# Redesigning a helical minibinder against the amidohydrolase PncC

The surface covered by this binder lies on nicotinamide-nucleotide amidohydrolase PncC from Alphaproteobacteria. It consists mainly of two helices, with neighboring loops and a short piece of strand, and it mixes nonpolar side chains with several glutamates and a lysine.

Target sequence: MHSDLDQTETICIGESLETQATAVLDRAKALGLQMAFAESCTGGLLAGTLTAIPGSSAVVDRCYVTYSNRAKTEMLGVPAELIAAEGAVSKAVSFAMLEGVLERSGADVGLSITGIAGPGGQETEKPVGLVYLAAARRGEQPISERMLFGDAGRTEVRSLSVDRALKLLASILD

Starting binder sequence: MRRYEADDAYLRQLLDENEAMLQRFREYADKNIKNPEEYERFLSYFQLVVADDIREALRRRRRR

Here is the predicted structure of the unmutated complex.
Amino acid sequence: MHSDLDQTETICIGESLETQATAVLDRAKALGLQMAFAESCTGGLLAGTLTAIPGSSAVVDRCYVTYSNRAKTEMLGVPAELIAAEGAVSKAVSFAMLEGVLERSGADVGLSITGIAGPGGQETEKPVGLVYLAAARRGEQPISERMLFGDAGRTEVRSLSVDRALKLLASILD
Amino acid sequence: MRRYEADDAYLRQLLDENEAMLQRFREYADKNIKNPEEYERFLSYFQLVVADDIREALRRRRRR
């Protein structure tokens, strides 16, 4: 008698980032859409996840890794006074990053990520694990997600942010 | 319905808070931003925040 318990436990595992990335790429291809991104705390992991899938160059245009506040302003035109007023990890800055992506890349779909992966970096009312995502198709009203992942570890917060980004992209491509 | 009334009260409070936010940042922009295009761009991001807050509040009323 051989055990099959491993097969049963596999059913409880959620979709991998690779599976989700493939689905997003396939949908963008079907719609004829180009995508571009702005990443801060994720450091290029979203773009890296998507571009690891062969054929991604058909629909992934570029990623702005705006890790510093100055890079957000210089690369994406995020107003410095907006960052001063709201902080880089805020809904308003996530929308400004998104607007910069769409405006400067010319892409059809944009998504921005800004957050606090830790360790440290928390502020008053902004704990480690706070991440804002914003996404839109060109010409449509953008939407945002505010996530509270908790102090789950730097790598985990970044990975969870990529997972949410792929899900948000899937929803706006639906 | 009592739940429907609670949702309306929440929406009104959200709109009041957003209006106060917009007024505060309008005052900031009046003092600190001289270029008209930068002024409007700065304020536009808070208008997007308001629009998204309203969208989420309306979506919440219908979700379970």
């Amino acid at each position: 008698m051989h055990s099959d318990l491993d097969q049963t436990e596999t059913i409880c595992i959620g979709e991998s980032l690779e599976t989700q990335a493939t689905a997003v790429l396939d949908r963008a291809k079907a719609l004829g859409l180009q995508m571009a991104f702005a990443e801060s705390c994720t450091g290029g992991l979203l773009a890296g996840t998507l571009t690891a899938i062969p054929g991604s160059s058909a629909v992934v245009d570029r990623c702005y890794v705006t890790y510093s506040n100055r890079a957000k302003t210089e690369m994406l035109g995020v107003p410095a006074e907006l960052i001063a007023a709201e902080g880089a990890v805020s809904k308003a800055v996530s929308f400004a990053m998104l607007e910069g992506v769409l405006e400067r890349s010319g892409a059809d779909v944009g998504l921005s990520i800004t957050g606090i992966a830790g360790p440290g970096g928390q502020e008053t009312e902004k704990p480690v694990g706070l991440v804002y995502l914003a996404a839109a198709r060109r010409g449509e009203q953008p939407i945002s997600e505010r996530m509270l992942f908790g102090d789950a570890g730097r790598t985990e917060v970044r990975s969870l942010s990529v997972d949410r980004a792929l899900k948000l992209l899937a929803s706006i491509l639906d | 319905m009592r739940r429907y009334e609670a949702d309306d009260a929440y929406l009104r409070q959200l709109l009041d808070e957003n209006e106060a936010m917009l007024q505060r940042f309008r005052e900031y922009a009046d003092k600190n931003i001289k270029n008209p295009e930068e002024y409007e761009r700065f304020l536009s991001y808070f208008q997007l925040v308001v629009a998204d807050d309203i969208r989420e509040a309306l979506r919440r009323r219908r979700r379970r």

The 64-residue binder had two helices joined by a loop, and the second helix made most of the contacts. Below, residues numbered up to 64 belong to the binder, and higher numbers belong to the target. All structures and outcomes here were predicted by computation, and none was checked by experiment. Each variant was built on the best design so far, called the baseline, and compared with it.

## The connecting loop and the face of the second helix

The first substitution was Asn35Asp, at a loop residue that had no steady contact with the target. The calculation was about indifferent to it, and the baseline stayed. Asp35 did not engage the target either, which probably explains why the extra charge mattered so little.

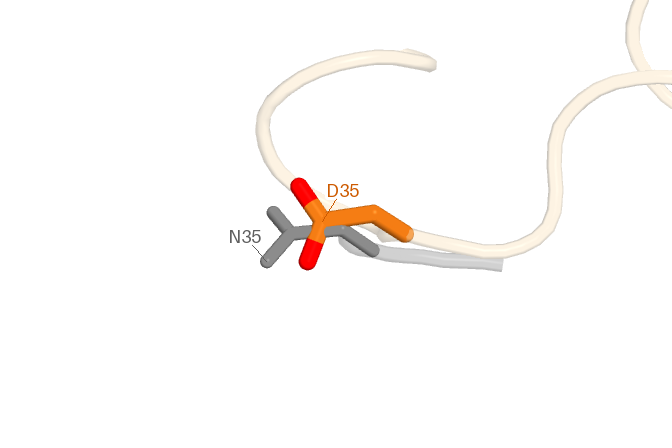
Asn35Asp, with no target residue near enough to draw; close-ups show the old side chain in gray, the new one in orange and any target residues in blue. Throughout, dashed lines are the polar contacts of just the one model drawn; only those that persist from model to model count as bonds in the text.

The next variant combined Ser44Lys, Leu48Met, Asp52Ser and Asp53Asn along the second helix. Ser44 had no lasting target contact, Leu48 lay against the target's Phe95 and Pro142, and both aspartates formed salt bridges with its Lys91. Asp52 also touched Phe95, Ile143 and Ser144, hydrogen-bonding to the Ser144 backbone. This variant was predicted to bind better, and all four substitutions entered the baseline.

Lys44 formed a new salt bridge with the target's Glu99. Met48 and Ser52 rested on Phe95, while Ser52 and Asn53 hydrogen-bonded to Lys91. Binder Arg55 gained hydrogen bonds to Gln141 and the Pro142 backbone, although Tyr28 and Arg41 lost some packing. The new charge pair may have helped, and neutral side chains may be easier to bury beside Phe95 than carboxylates, but no single substitution can be credited.

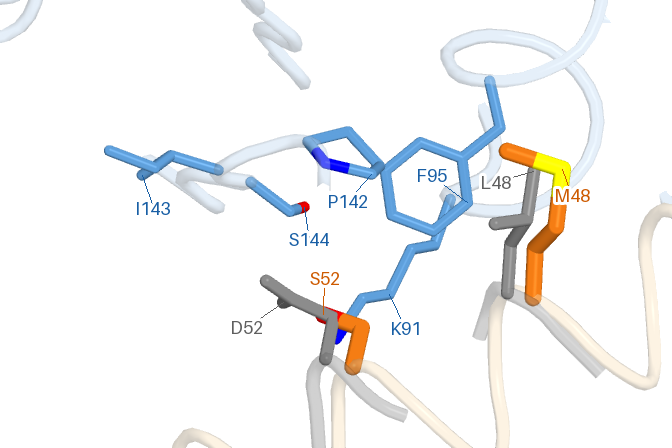
Asp52Ser and Leu48Met beside target Lys91, Phe95, Pro142, Ile143 and Ser144.

Phe42Met, Asn53Gln and Arg55Lys followed together. Phe42 had covered the target's Glu81, Leu82 and Ala85, while Asn53 and Arg55 made the hydrogen bonds just described. Conservative as they looked, these substitutions ranked far lower and were dropped. Met42 touched Pro79, Glu81 and Leu82 but not Ala85, Gln53 only grazed Lys91, and Lys55 had no steady partner. Losing a broad aromatic face and lengthening the amide that met Lys91 are both plausible causes.

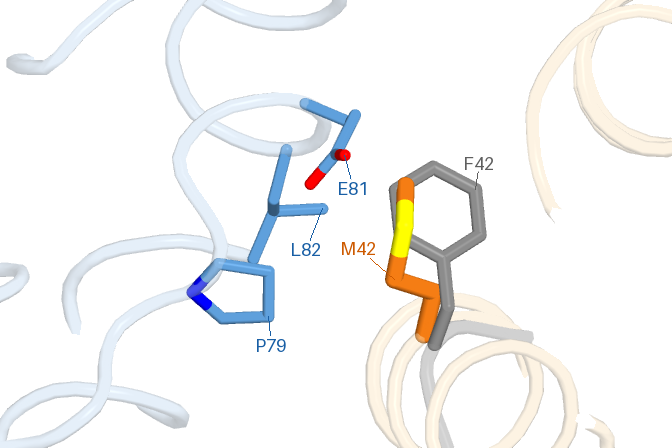
Phe42Met near target Pro79, Glu81 and Leu82, with the old binder laid onto the new pose.

Ser52Ile was then paired with Arg55Ala. The serine had bonded to the target's Lys91 while touching Phe95, and the arginine had reached Gln141 and Pro142. The calculation strongly disfavored the pair, so the baseline was retained. No reliable binding pose emerged, leaving no new contacts to interpret. Isoleucine is branched and cannot hydrogen-bond through its side chain, so it may fit poorly beside Lys91, though this variant did not separate the two changes.

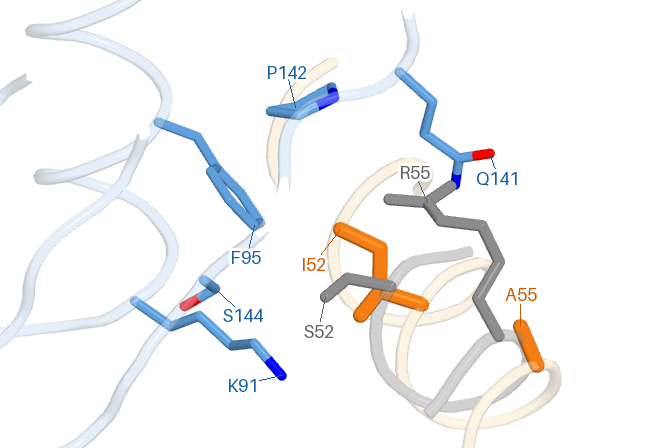
Ser52Ile and Arg55Ala with target Lys91, Phe95, Gln141, Pro142 and Ser144.

Another variant carried Phe42Leu, Tyr45Ile and Asn53Ser. Phe42 lay over the target's Glu81, Leu82 and Ala85, and Asn53 bonded to Lys91. Tyr45 spanned Pro79, Leu82, Phe95, Ala96 and Glu99, with a hydrogen bond to that glutamate. The result scored far below the baseline and was set aside. The model could not place this binder with confidence. Smaller aliphatic side chains probably left unfilled the space that two rings had occupied between the target's helices, and serine may have been too short for Lys91.

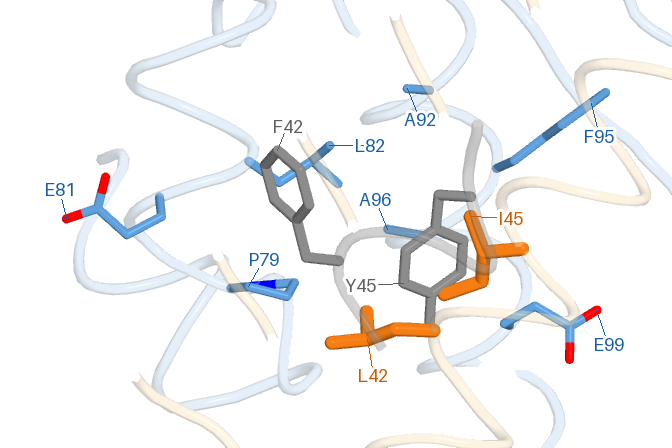
Tyr45Ile and Phe42Leu against target Pro79, Glu81, Leu82, Ala92, Phe95, Ala96 and Glu99.

## The polar rim

Lys44Pro, tested alone, replaced the lysine that paired with the target's Glu99. It was expected to be a weaker binder and was not kept. Pro44 made no steady contact, and gains elsewhere, an Arg24 salt bridge to Glu86 and Tyr28 packing on Glu81, did not compensate. The lost charge pair is a likely reason, although proline, which lacks a backbone NH, may also have disturbed the helix.

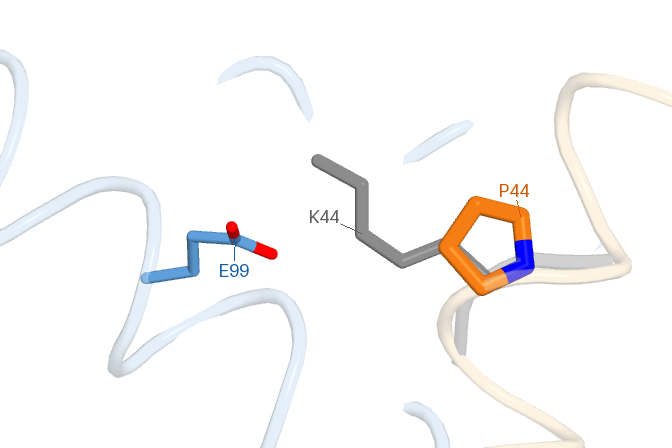
Lys44Pro next to target Glu99.

Arg55Ser removed the long side chain that hydrogen-bonded to the target's Gln141 and Pro142. This variant ranked about level with the baseline, which kept its arginine. Ser55 had no persistent contact, while Met48 picked up packing on Pro142. Those hydrogen bonds therefore seemed dispensable, perhaps because water competes well at an exposed edge. By inference, the earlier variants containing Arg55Lys or Arg55Ala owed their large drops more to their other substitutions.

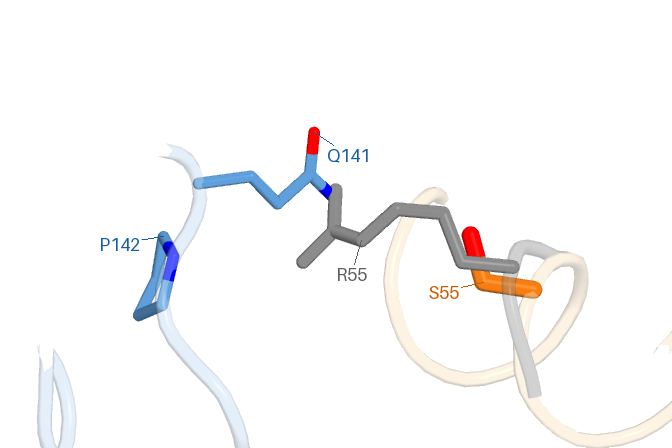
Arg55Ser beside target Gln141 and Pro142.

Phe46Tyr added a hydroxyl to a ring that rested on the target's Leu82 and Glu86. Predicted binding was essentially unchanged, and the substitution was not adopted. Tyr46 kept that packing and hydrogen-bonded to Glu86, while Arg24 paired with Glu86 and Tyr28 touched Glu81. The added polar interactions may have done little more than replace bonds to water.

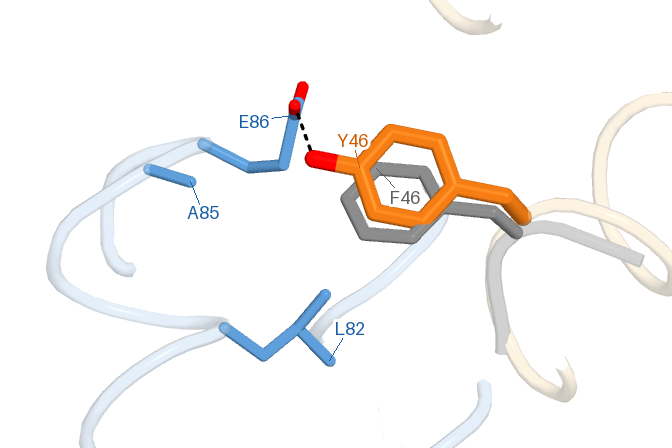
Phe46Tyr with target Leu82, Ala85 and Glu86.

## The central patch and the binder's C-terminal end

Ile33Glu, Tyr45Arg, Ser52Trp and Asn53Asp were introduced together. Loop residue Ile33 had leaned on the target's Glu81, Tyr45 had filled the patch around Leu82 and Phe95, and Ser52 and Asn53 had bonded to Lys91. The combination was predicted to bind far worse and was discarded. It gave no trustworthy pose, and several explanations were possible. Glu33 could repel Glu81, Arg45 would put charge on a largely nonpolar patch, and Trp52 could crowd Lys91 and Phe95.

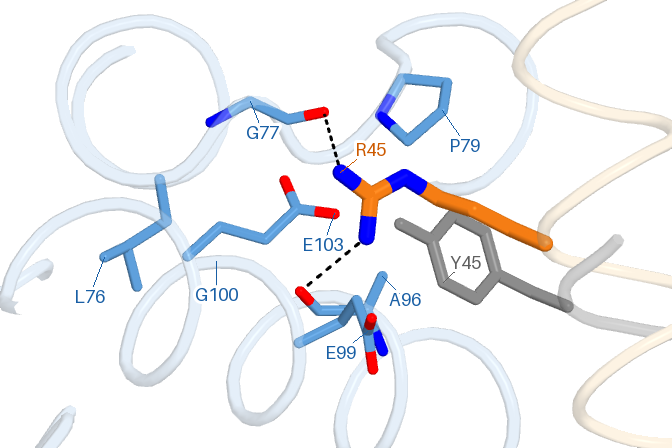
Tyr45Arg among target Leu76, Gly77, Pro79, Ala96, Glu99, Gly100 and Glu103.

Arg61Val changed a residue in the arginine-rich end of the second helix that had no steady target contact. It scored above the baseline and was carried forward. Val61 also stayed clear of the target, and the only gain was renewed packing of binder Arg41 on Pro79. The contacts did not really explain the result, though thinning a cluster of positive charges might have helped the binder itself.

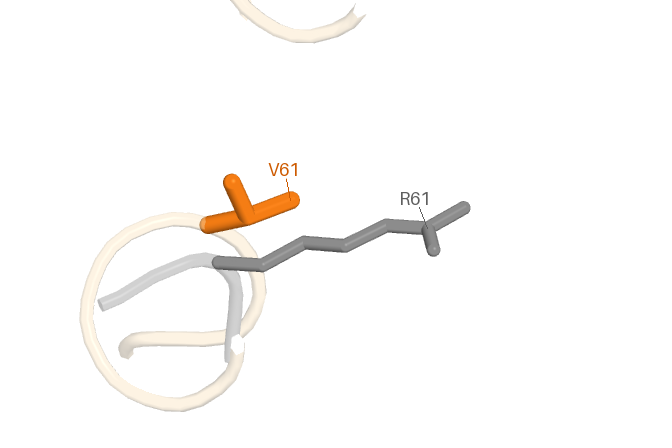
Arg61Val, with no target residue close enough to be drawn.

Tyr45Met came next, together with Arg55Phe. Tyr45 had both packed between the target's helices and hydrogen-bonded to Glu99, and Arg55 had held Gln141 and Pro142. This pair ranked much lower, leaving the baseline as it was. No dependable complex was predicted. Since position 55 had tolerated serine, the loss of the tyrosine ring and hydroxyl was the likelier cause, although a bulky Phe55 could have brought problems of its own.

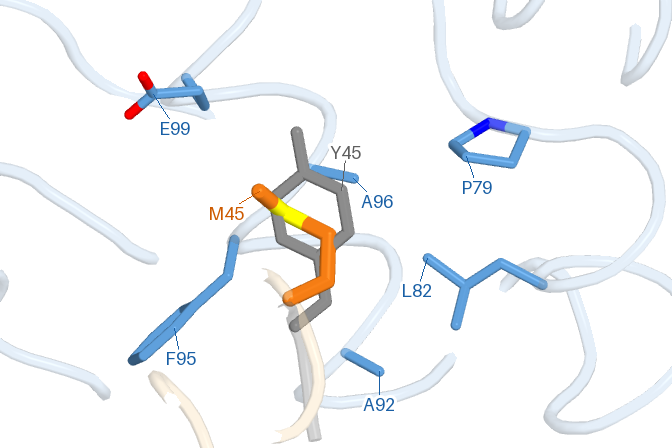
Tyr45Met facing target Pro79, Leu82, Ala92, Phe95, Ala96 and Glu99.

Arg41Phe and Lys44His replaced two basic residues. Arg41 had hydrogen-bonded to the backbone of the target's Gly77, touched Pro79 and formed a salt bridge with Glu103, while Lys44 had paired with Glu99. The variant was heavily disfavored by the calculation and went no further. Its position on the target was uncertain. Phenylalanine is uncharged and histidine mostly so at neutral pH, so this acidic edge probably lost both of its positive partners.

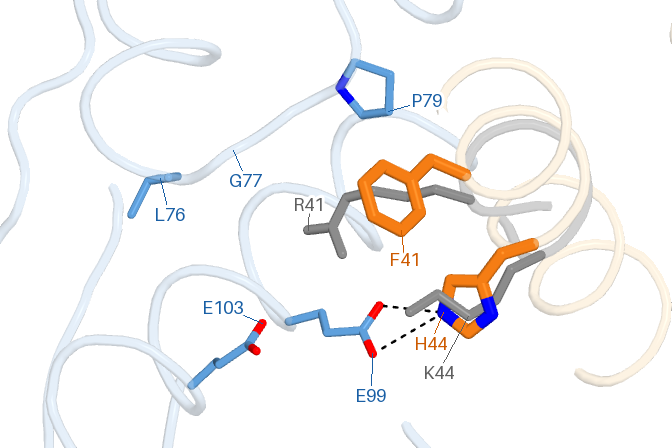
Arg41Phe and Lys44His near target Leu76, Gly77, Pro79, Glu99 and Glu103.

## The first helix and its neighbors on the second

Glu5Leu, Leu14Val and Phe46Pro made up the next variant. The first two positions, in the first helix, had no steady target contacts, whereas Phe46 at this stage touched Leu82, Glu86 and Ala92. The variant was expected to be a stronger binder, and all three substitutions joined the baseline.

Leu5 and Val14 remained away from the target, and Pro46 touched only Leu82. Tyr45 gained contact with Ala92 and Lys44 packed against Glu99, although Tyr28 lost a hydrogen bond to Glu81 and binder Glu38 came close to that like charge. A smaller residue at 46 may have let its neighbors settle closer, but the distant substitutions could also have contributed. Proline was evidently tolerated here, in a position that, unlike 44, had no salt bridge to lose.

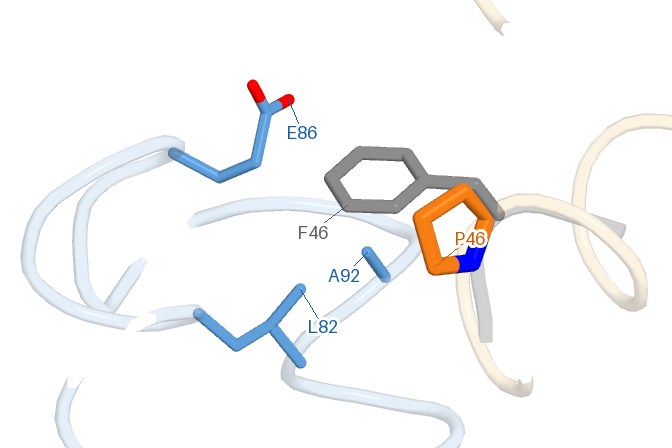
Phe46Pro beside target Leu82, Glu86 and Ala92.

Phe25Ala and Val50Ala then shortened one side chain in each helix. Phe25 had rested on the target's Glu86, and Val50 had no regular target contact. The calculation favored this pair, which became the new baseline. Neither alanine made steady contact with the target, but Tyr28 regained its hydrogen bond to Glu81, and Glu38 no longer sat close to that glutamate. Removing bulk may have allowed a better seating of the binder, and alanine also suits helices well.

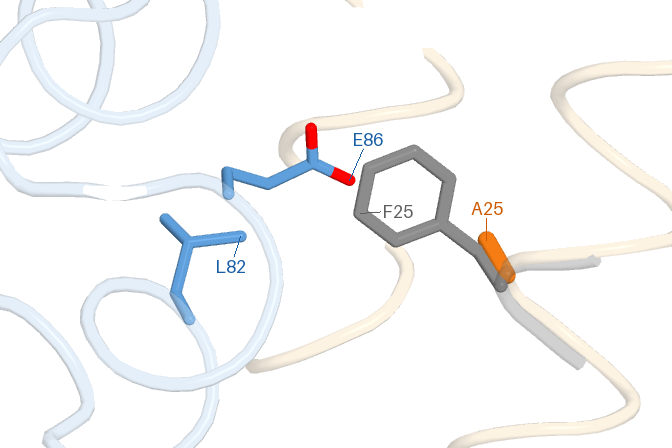
Phe25Ala near target Leu82 and Glu86.

Val49Phe enlarged a second-helix residue nestled against the target's Lys91, Ala92 and Phe95. On its own, it scored far below the baseline, so valine stayed. The model found no convincing way to dock the variant. Valine lay directly against a target helix, and there was probably no room for a phenyl ring without pushing the two proteins apart.

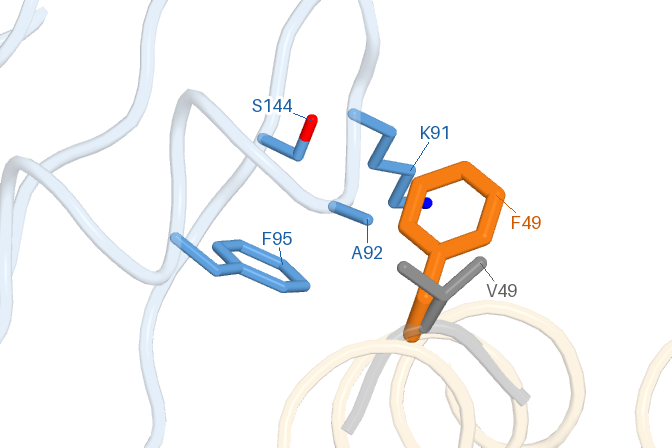
Val49Phe with target Lys91, Ala92, Phe95 and Ser144, the variant laid onto the earlier design's pose.

Asp30Ser altered a first-helix residue with no lasting target contact. It ranked neither clearly higher nor lower, and the baseline was unchanged. Ser30 likewise found no partner, consistent with a position that had little part in the interface.

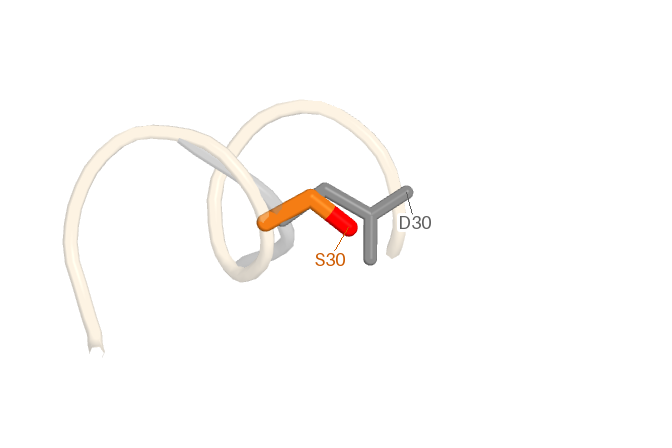
Asp30Ser, with no target residue within drawing range.

## What the PncC surface asks of a binder

The best design overall was the baseline reached with Phe25Ala and Val50Ala. It also carried Glu5Leu, Leu14Val, Ser44Lys, Phe46Pro, Leu48Met, Asp52Ser, Asp53Asn and Arg61Val. It ranked far higher than the starting design, and its interface was predicted with confidence.

Final binder sequence: MRRYLADDAYLRQVLDENEAMLQRAREYADKNIKNPEEYERFLKYPQMVAASNIREALRRVRRR

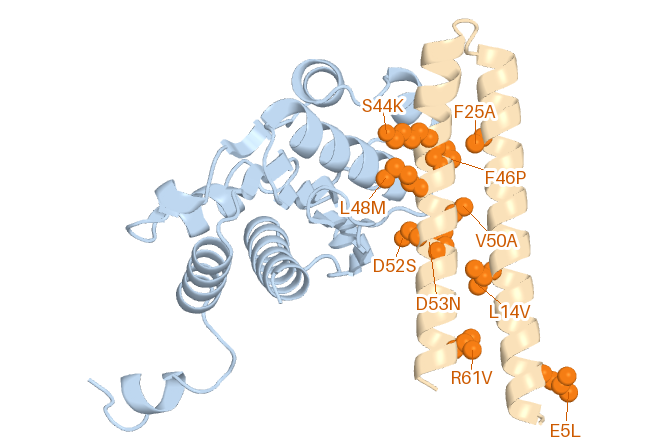
The whole final complex, with the target in pale blue, the binder in pale orange and side chains that differ from the start as orange spheres.

The predictions favored a helix laid across the target's Pro79, Leu82, Ala92, Phe95 and Ala96. On the binder, that meant aromatic Phe42, Tyr45 with its hydroxyl reaching Glu99, compact Val49, and Met48 on Phe95. Around this center, they favored long basic side chains at 41 and 44, facing the Gly77 backbone and Glu99, and small neutral hydrogen-bonding residues at 52 and 53, facing Lys91. The preference at 49 was shown by a single substitution, as was that for lysine over proline at 44, while the others were inferred from combined changes.

Large rings were unnecessary at 25 and 46, and extra hydrogen bonds to the target's Glu86, Gln141 or Pro142 brought no evident predicted benefit. The calculations argued most clearly against bulk at 49, and they also disfavored every variant that enlarged Ser52, replaced Phe42 or Tyr45, or removed the positive charge opposite Glu99.